# Mutations in a minibinder against a Tistrella succinoglycan biosynthesis protein

Target, succinoglycan biosynthesis protein from Tistrella sp.: MVRPWVRFSLLCLLMVPWSGCAAAEQITGSARVIDGDTLSVDGTRIRLYGIDAPETKQSCLDEMQRRWACGREATQWLRSLVSGQTVVCDVLDQDRYGRVVGRCLVNGYDINRRMVADGMAVAYVNYSRDYVADQASAQAAGRGLWAGRFTMPWEYRRQSRPQ

Starting binder: DEDFEEKFKDMKLLYNAVQFANKKALKNGDEELANMADSILDIIDKVDPGDDPTEAEKKELYKKGYKLYEKYEKRYKNQ

Folding the sequences together gives this model.
């Protein structure tokens, strides 16, 4: 489970004064989009911290109760944010499976936040509350996922996994 | 290998090994091996951090992991 920023900063300061302190690791490069919350940047897969996007095969309902391919749309939206851009990701955690979890920026803008604010991902509060306000804004405006009904991405995964 | 499943029962160890193979394959332009590695990473990426892989997921991971291991060793064992 991901810990607050202050904890990581304090640990770095206390353990290694500065010459051996690994700065908060950054991964920089062009990005290949895996799905709506996962990038490969400079050959490293990075899970976007604090957000959860609909799965690629997932469908949602719009405000007219018509099906739309929200998983594919979320993936394409992320692609539109990173295409042709240098992406800079701060590594914030590695989970129990060794997955790199990060916050990624394009031109200084937090794309994790942008995905939630545009309604293309939900705030994943098990990791962080940093994007709850962005989700509330997307909900109030009926953007993306919030235009209609959808299954939460973690619930969709639970229903579709082989046993 | 005597017991691939025993060696890689730790999913974190498996993930790290597959990620390393993926990066090596990409560096060498080895699309086949990179795609094999990606297919394994895709399975693990669908498992939420609070969950364990299902028995079906483990079986598929070990099957694909062993196939990747064989090809990787054949192509790169002396590098």

All structures and mutational effects described here were computed, not measured.

## Trial 1: Y15E, V47E, E57Q

Binder mutations Y15E, V47E and E57Q sharply decreased predicted affinity relative to the reference, the best design so far and initially the starting binder. Originally, Y15 in helix 2 lay against target G98 and R99, loop residue V47 against target Y97 and R161, and E57 in helix 4 formed a salt bridge with that arginine. Charging packed positions and neutralizing E57 could each be costly, but the mutant could not be reliably placed on the target.

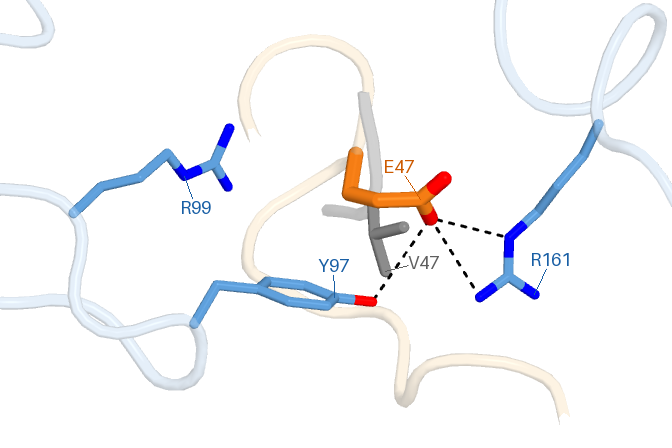
V47E near target Y97, R99 and R161, with the old side chain gray, the new one orange and target residues blue. These views use one predicted model apiece and draw its polar contacts as dashes; the text counts only contacts that most of the models share.

## Trial 2: D45I, K46H

The helix 3 pair D45I and K46H was computed to be strongly unfavorable. Binder D45 had formed a salt bridge with target R45, whereas K46 only grazed the target. Isoleucine cannot pair with arginine, a plausible cause, although the mutant's binding mode was too uncertain to confirm it.

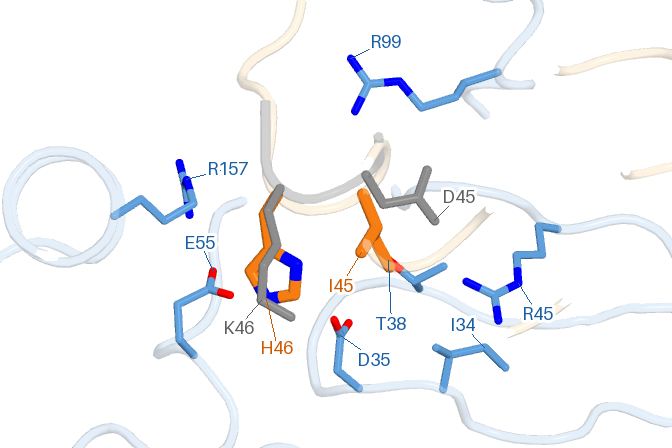
D45I and K46H with target residues including R45, E55, R99 and R157.

## Trial 3: K12R, D48E

Predicted affinity decreased with K12R and D48E. In helix 2, R12 still touched target Y97 but no longer G98. In the loop, E48 kept the salt bridge to target R157 and added a hydrogen bond to Y124. However, binder P49 lost its backbone hydrogen bond to target R96, suggesting that the longer acid disturbed the loop.

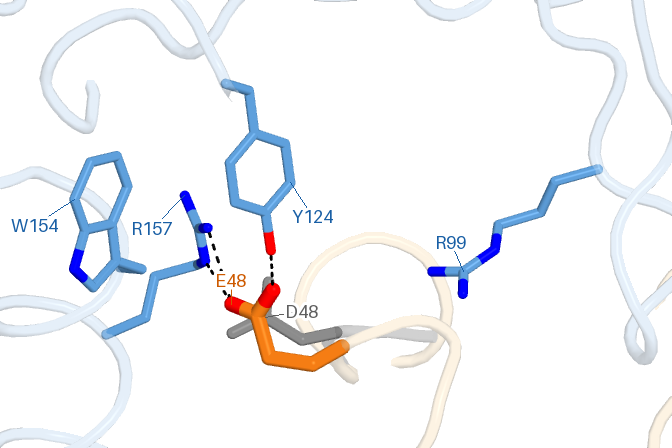
D48E among target R99, Y124, W154 and R157.

## Trial 4: D48A, T54S

D48A with T54S was predicted to be very harmful. Alanine removed the salt bridge to target R157. Loop residue T54 had packed against target P162 and Q163 and hydrogen-bonded to the proline's backbone; serine, lacking the methyl group, retained only the Q163 contact. Either loss could have contributed.

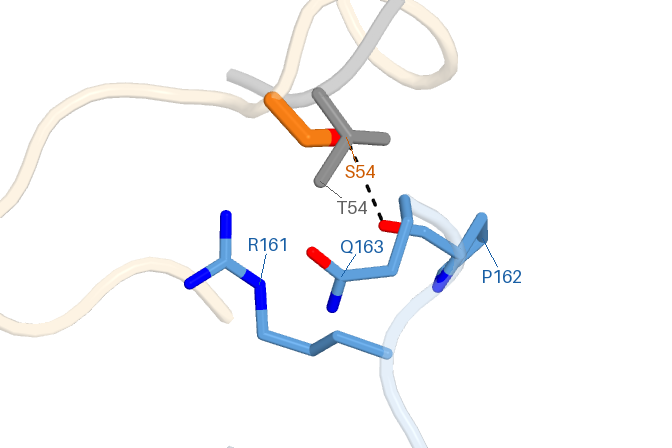
T54S beside target R161, P162 and Q163.

## Trial 5: D45E, P49Y

Combining D45E and P49Y lowered predicted affinity. Binder E45 formed salt bridges with target R45 and R99, and Y49 lay against target D95 and Y127. Yet backbone hydrogen bonds from binder position 49 to target R96 and from binder I44 to target R99 disappeared. Backbone fit may have mattered more than added side-chain contact.

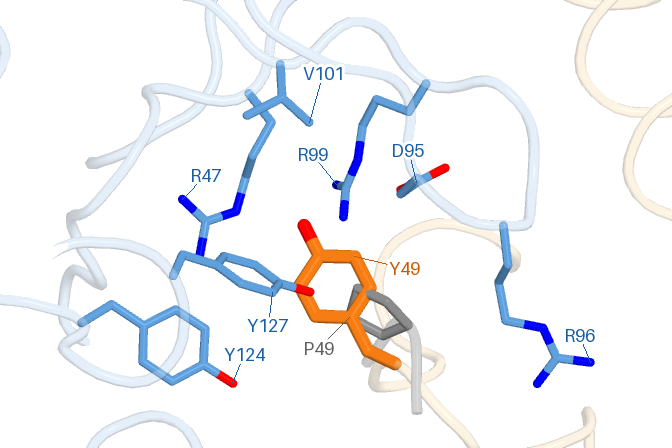
P49Y with target residues including D95, R96 and Y127.

## Trial 6: D48E, D51K, E57D

A large decrease in predicted affinity followed D48E, D51K and E57D. Binder E48 still paired with target R157, but the acids at positions 51 and 57 had both paired with target R161. K51 reversed the charge, keeping only backbone hydrogen bonds, and the shorter D57 made no stable contact. Leaving that arginine without its acidic partners was probably costly.

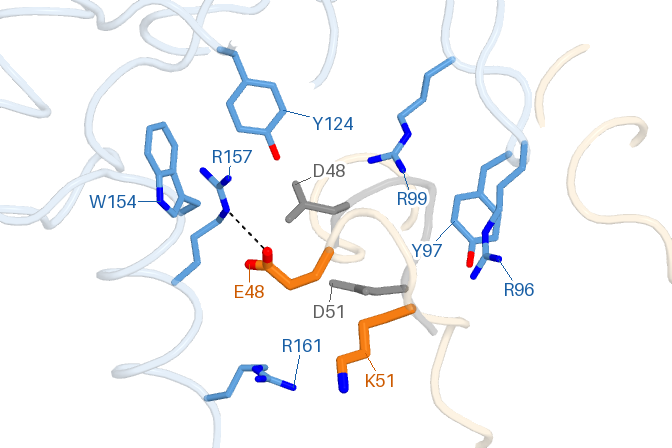
D48E and D51K near target R96, Y97, R157 and R161.

## Trial 7: Y15N, L26K

Y15N and L26K were predicted to be harmless, though no improvement, and were not retained. Binder N15 traded the tyrosine's packing against target G98 and R99 for a hydrogen bond to the Y97 backbone. K26, at the interface edge, brought positive charge near target R32. An aromatic ring at binder position 15 therefore appeared dispensable.

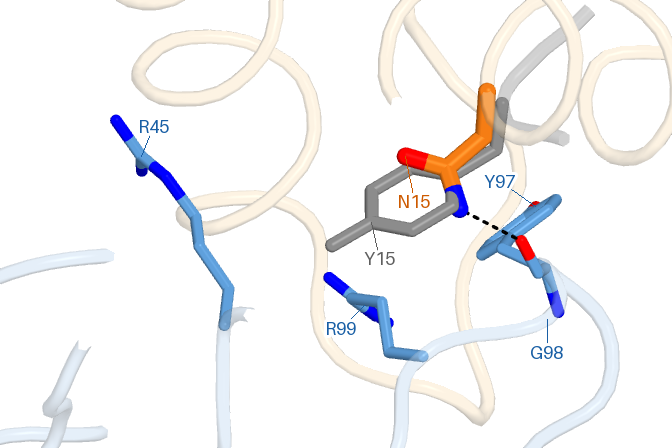
Y15N beside target R45, Y97, G98 and R99.

## Trial 8: Y15Q, D48W, D52E

Together, Y15Q, D48W and D52E were computed to be unfavorable. Binder Q15 preserved the tyrosine's contacts, and loop residue E52 kept the salt bridge to target R96. W48 rested against target Y124 and R157 but could not pair with the arginine's charge. That was the likeliest cause, although binder I44 and P49 also lost packing.

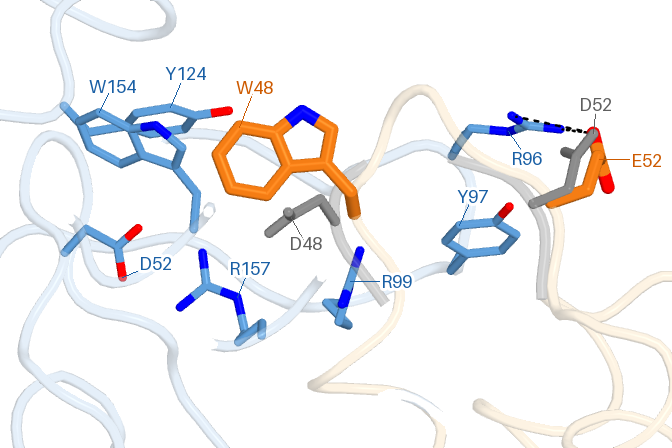
D48W and D52E near target R96, Y124 and R157.

## Trial 9: I44Y, D52W, T54M

I44Y, D52W and T54M reduced predicted affinity. In helix 3, Y44 extended the isoleucine's packing from target Y97 to R99. However, W52 gave up the salt bridge to target R96, and M54, lacking a hydroxyl, lost the hydrogen bond to target P162. The binder shifted, and its A56 lost backbone pairing with target Q163, so these larger residues may have fitted poorly together.

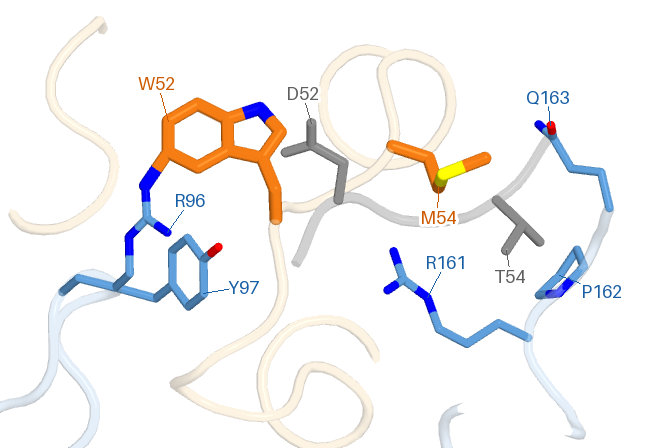
D52W and T54M near target R96, R161, P162 and Q163.

## Trial 10: A17V, V47I, A56E

Predicted affinity increased with A17V, V47I and A56E, and this design became the reference. Binder position 17 made no stable target contact before or after. I47 retained packing against target Y97 and R161, and E56 in helix 4 kept the alanine's contacts with target P162 and Q163. Binder Q19 gained packing against target T44 and R45. Isoleucine may have filled its site better, but the contacts did not single out a cause.

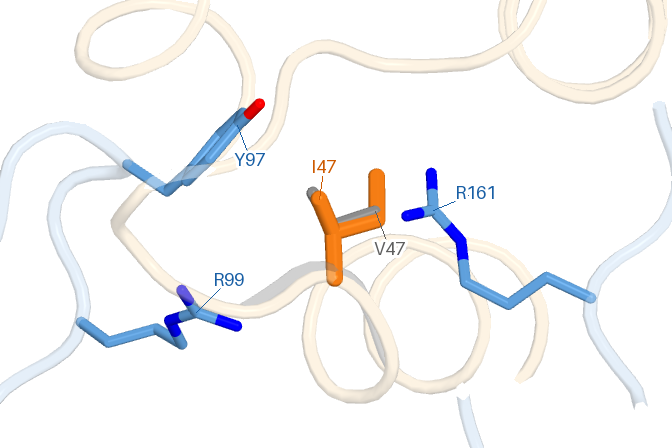
V47I near target Y97, R99 and R161, with the old binder laid onto the new pose.

## Trial 11: L13V, D52W

L13V with D52W was predicted to be harmful. Binder L13 in helix 2 had made only marginal contact, and valine made no stable one. W52 lay against target R96 in place of the salt bridge, while binder D51 lost its backbone hydrogen bond to that arginine. As in trial 9, tryptophan seemed a poor substitute for the acid.

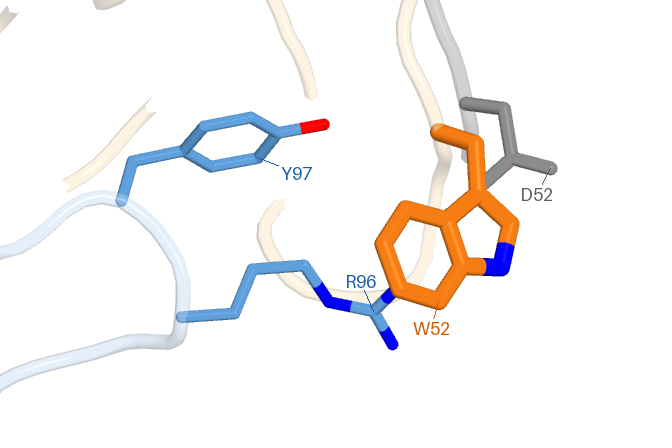
D52W beside target R96 and Y97.

## Trial 12: L41V, E55D

The conservative mutations L41V and E55D markedly decreased predicted affinity. In helix 3, V41 still touched target R45, and binder position 55 remained peripheral. Binder K46 gained a salt bridge to target E55, but binder Q19 lost its packing against target T44 and R45 and its hydrogen bond to the R45 backbone. Leucine may have supported this patch, though the contacts only partly explained so large a decrease.

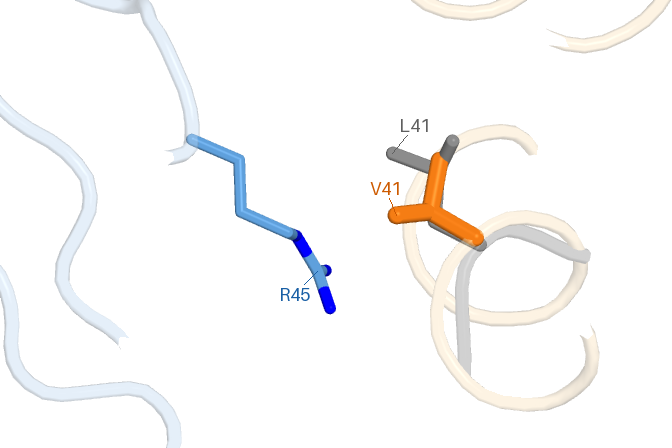
L41V against target R45.

## Trial 13: L26K, D38E, L41R

L26K, D38E and L41R were computed to be highly unfavorable. In helix 3, E38 kept the salt bridges to target R32 and R45 but lost a backbone hydrogen bond to the latter. Binder K26 and R41 placed positive charge beside target R32 and R45, respectively, and binder Q19 again lost its contacts. Since L26K had been tolerated in trial 7, the mutations at 38 and 41 were the stronger suspects.

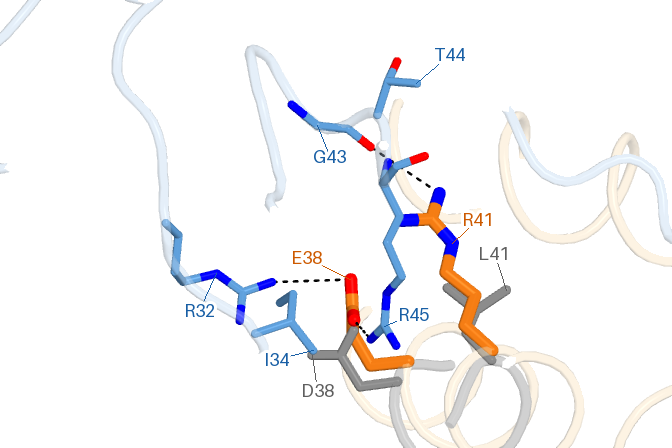
D38E and L41R with target residues including R32, T44 and R45.

## Trial 14: Y69H, K77E

Predicted affinity was essentially unchanged by Y69H and K77E, which were not retained. Neither binder position had made stable target contact. H69 in helix 4 now lay against target P4, W5 and F8, and E77 near the binder's end touched target R7. These contacts with the target's N-terminal segment, outside the main site, brought no evident benefit.

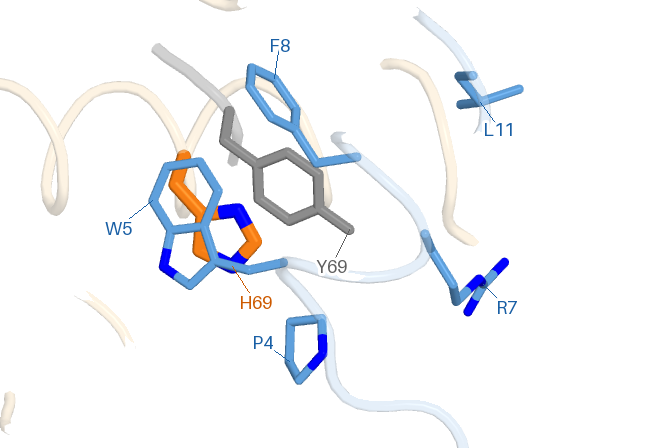
Y69H near target P4, W5, R7, F8 and L11.

## Trial 15: K12A, E56A

K12A and E56A were predicted to be helpful and were carried forward. Binder K12 had lain against target R96, Y97 and G98, whereas alanine touched only Y97. Restoring A56 preserved the contacts with target P162 and Q163, and binder K23 gained a hydrogen bond to target T44. Removing positive charge near target R96 may have helped, consistent with the lack of benefit in the K12R design, but neither mutation was tested alone.

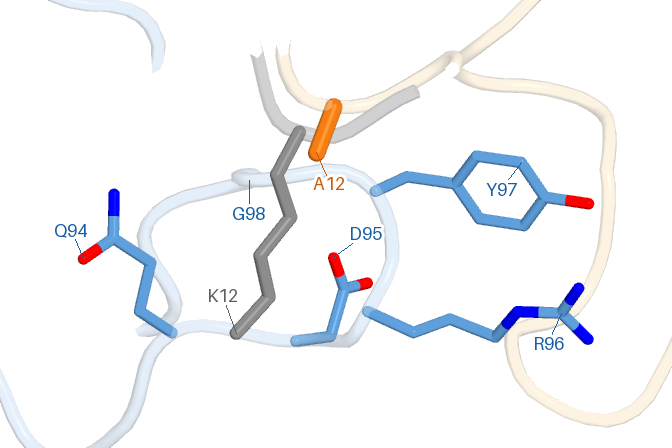
K12A beside target residues including R96, Y97 and G98.

## Final design and target preferences

The best design came from trial 15 and carried K12A, A17V and V47I. Its predicted affinity exceeded that of the starting binder, and its interface was modelled with confidence.

Final binder: DEDFEEKFKDMALLYNVVQFANKKALKNGDEELANMADSILDIIDKIDPGDDPTEAEKKELYKKGYKLYEKYEKRYKNQ

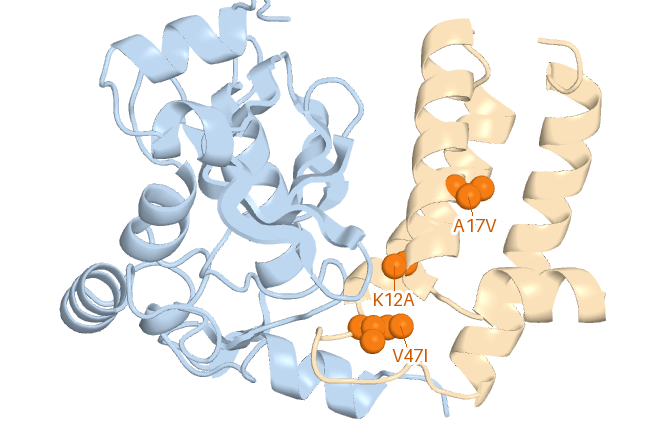
The final complex, with the target pale blue, the binder pale orange and side chains differing from the start as orange spheres.

The predictions favored acidic binder residues facing an arginine-rich target surface: D38 against R32 and R45, D42 and D45 against R45, D48 against R157, D52 against R96, and D51 and E57 against R161. Designs that removed such acids or altered their length all fared worse, although always alongside other mutations.

Target Y97 was best served by nonpolar packing from binder M11, A12, I44, I47 and P53. The favored designs also kept binder L41 against target R45, P49 for its backbone hydrogen bond to target R96, and T54 with its hydroxyl and methyl group at target P162. Binder positions 15, 26 and 56 appeared more tolerant.

The predictions argued against positive charge at binder positions 41 and 51, bulky aromatics in place of the loop's acids, and extra side-chain contacts gained at the expense of backbone hydrogen bonds.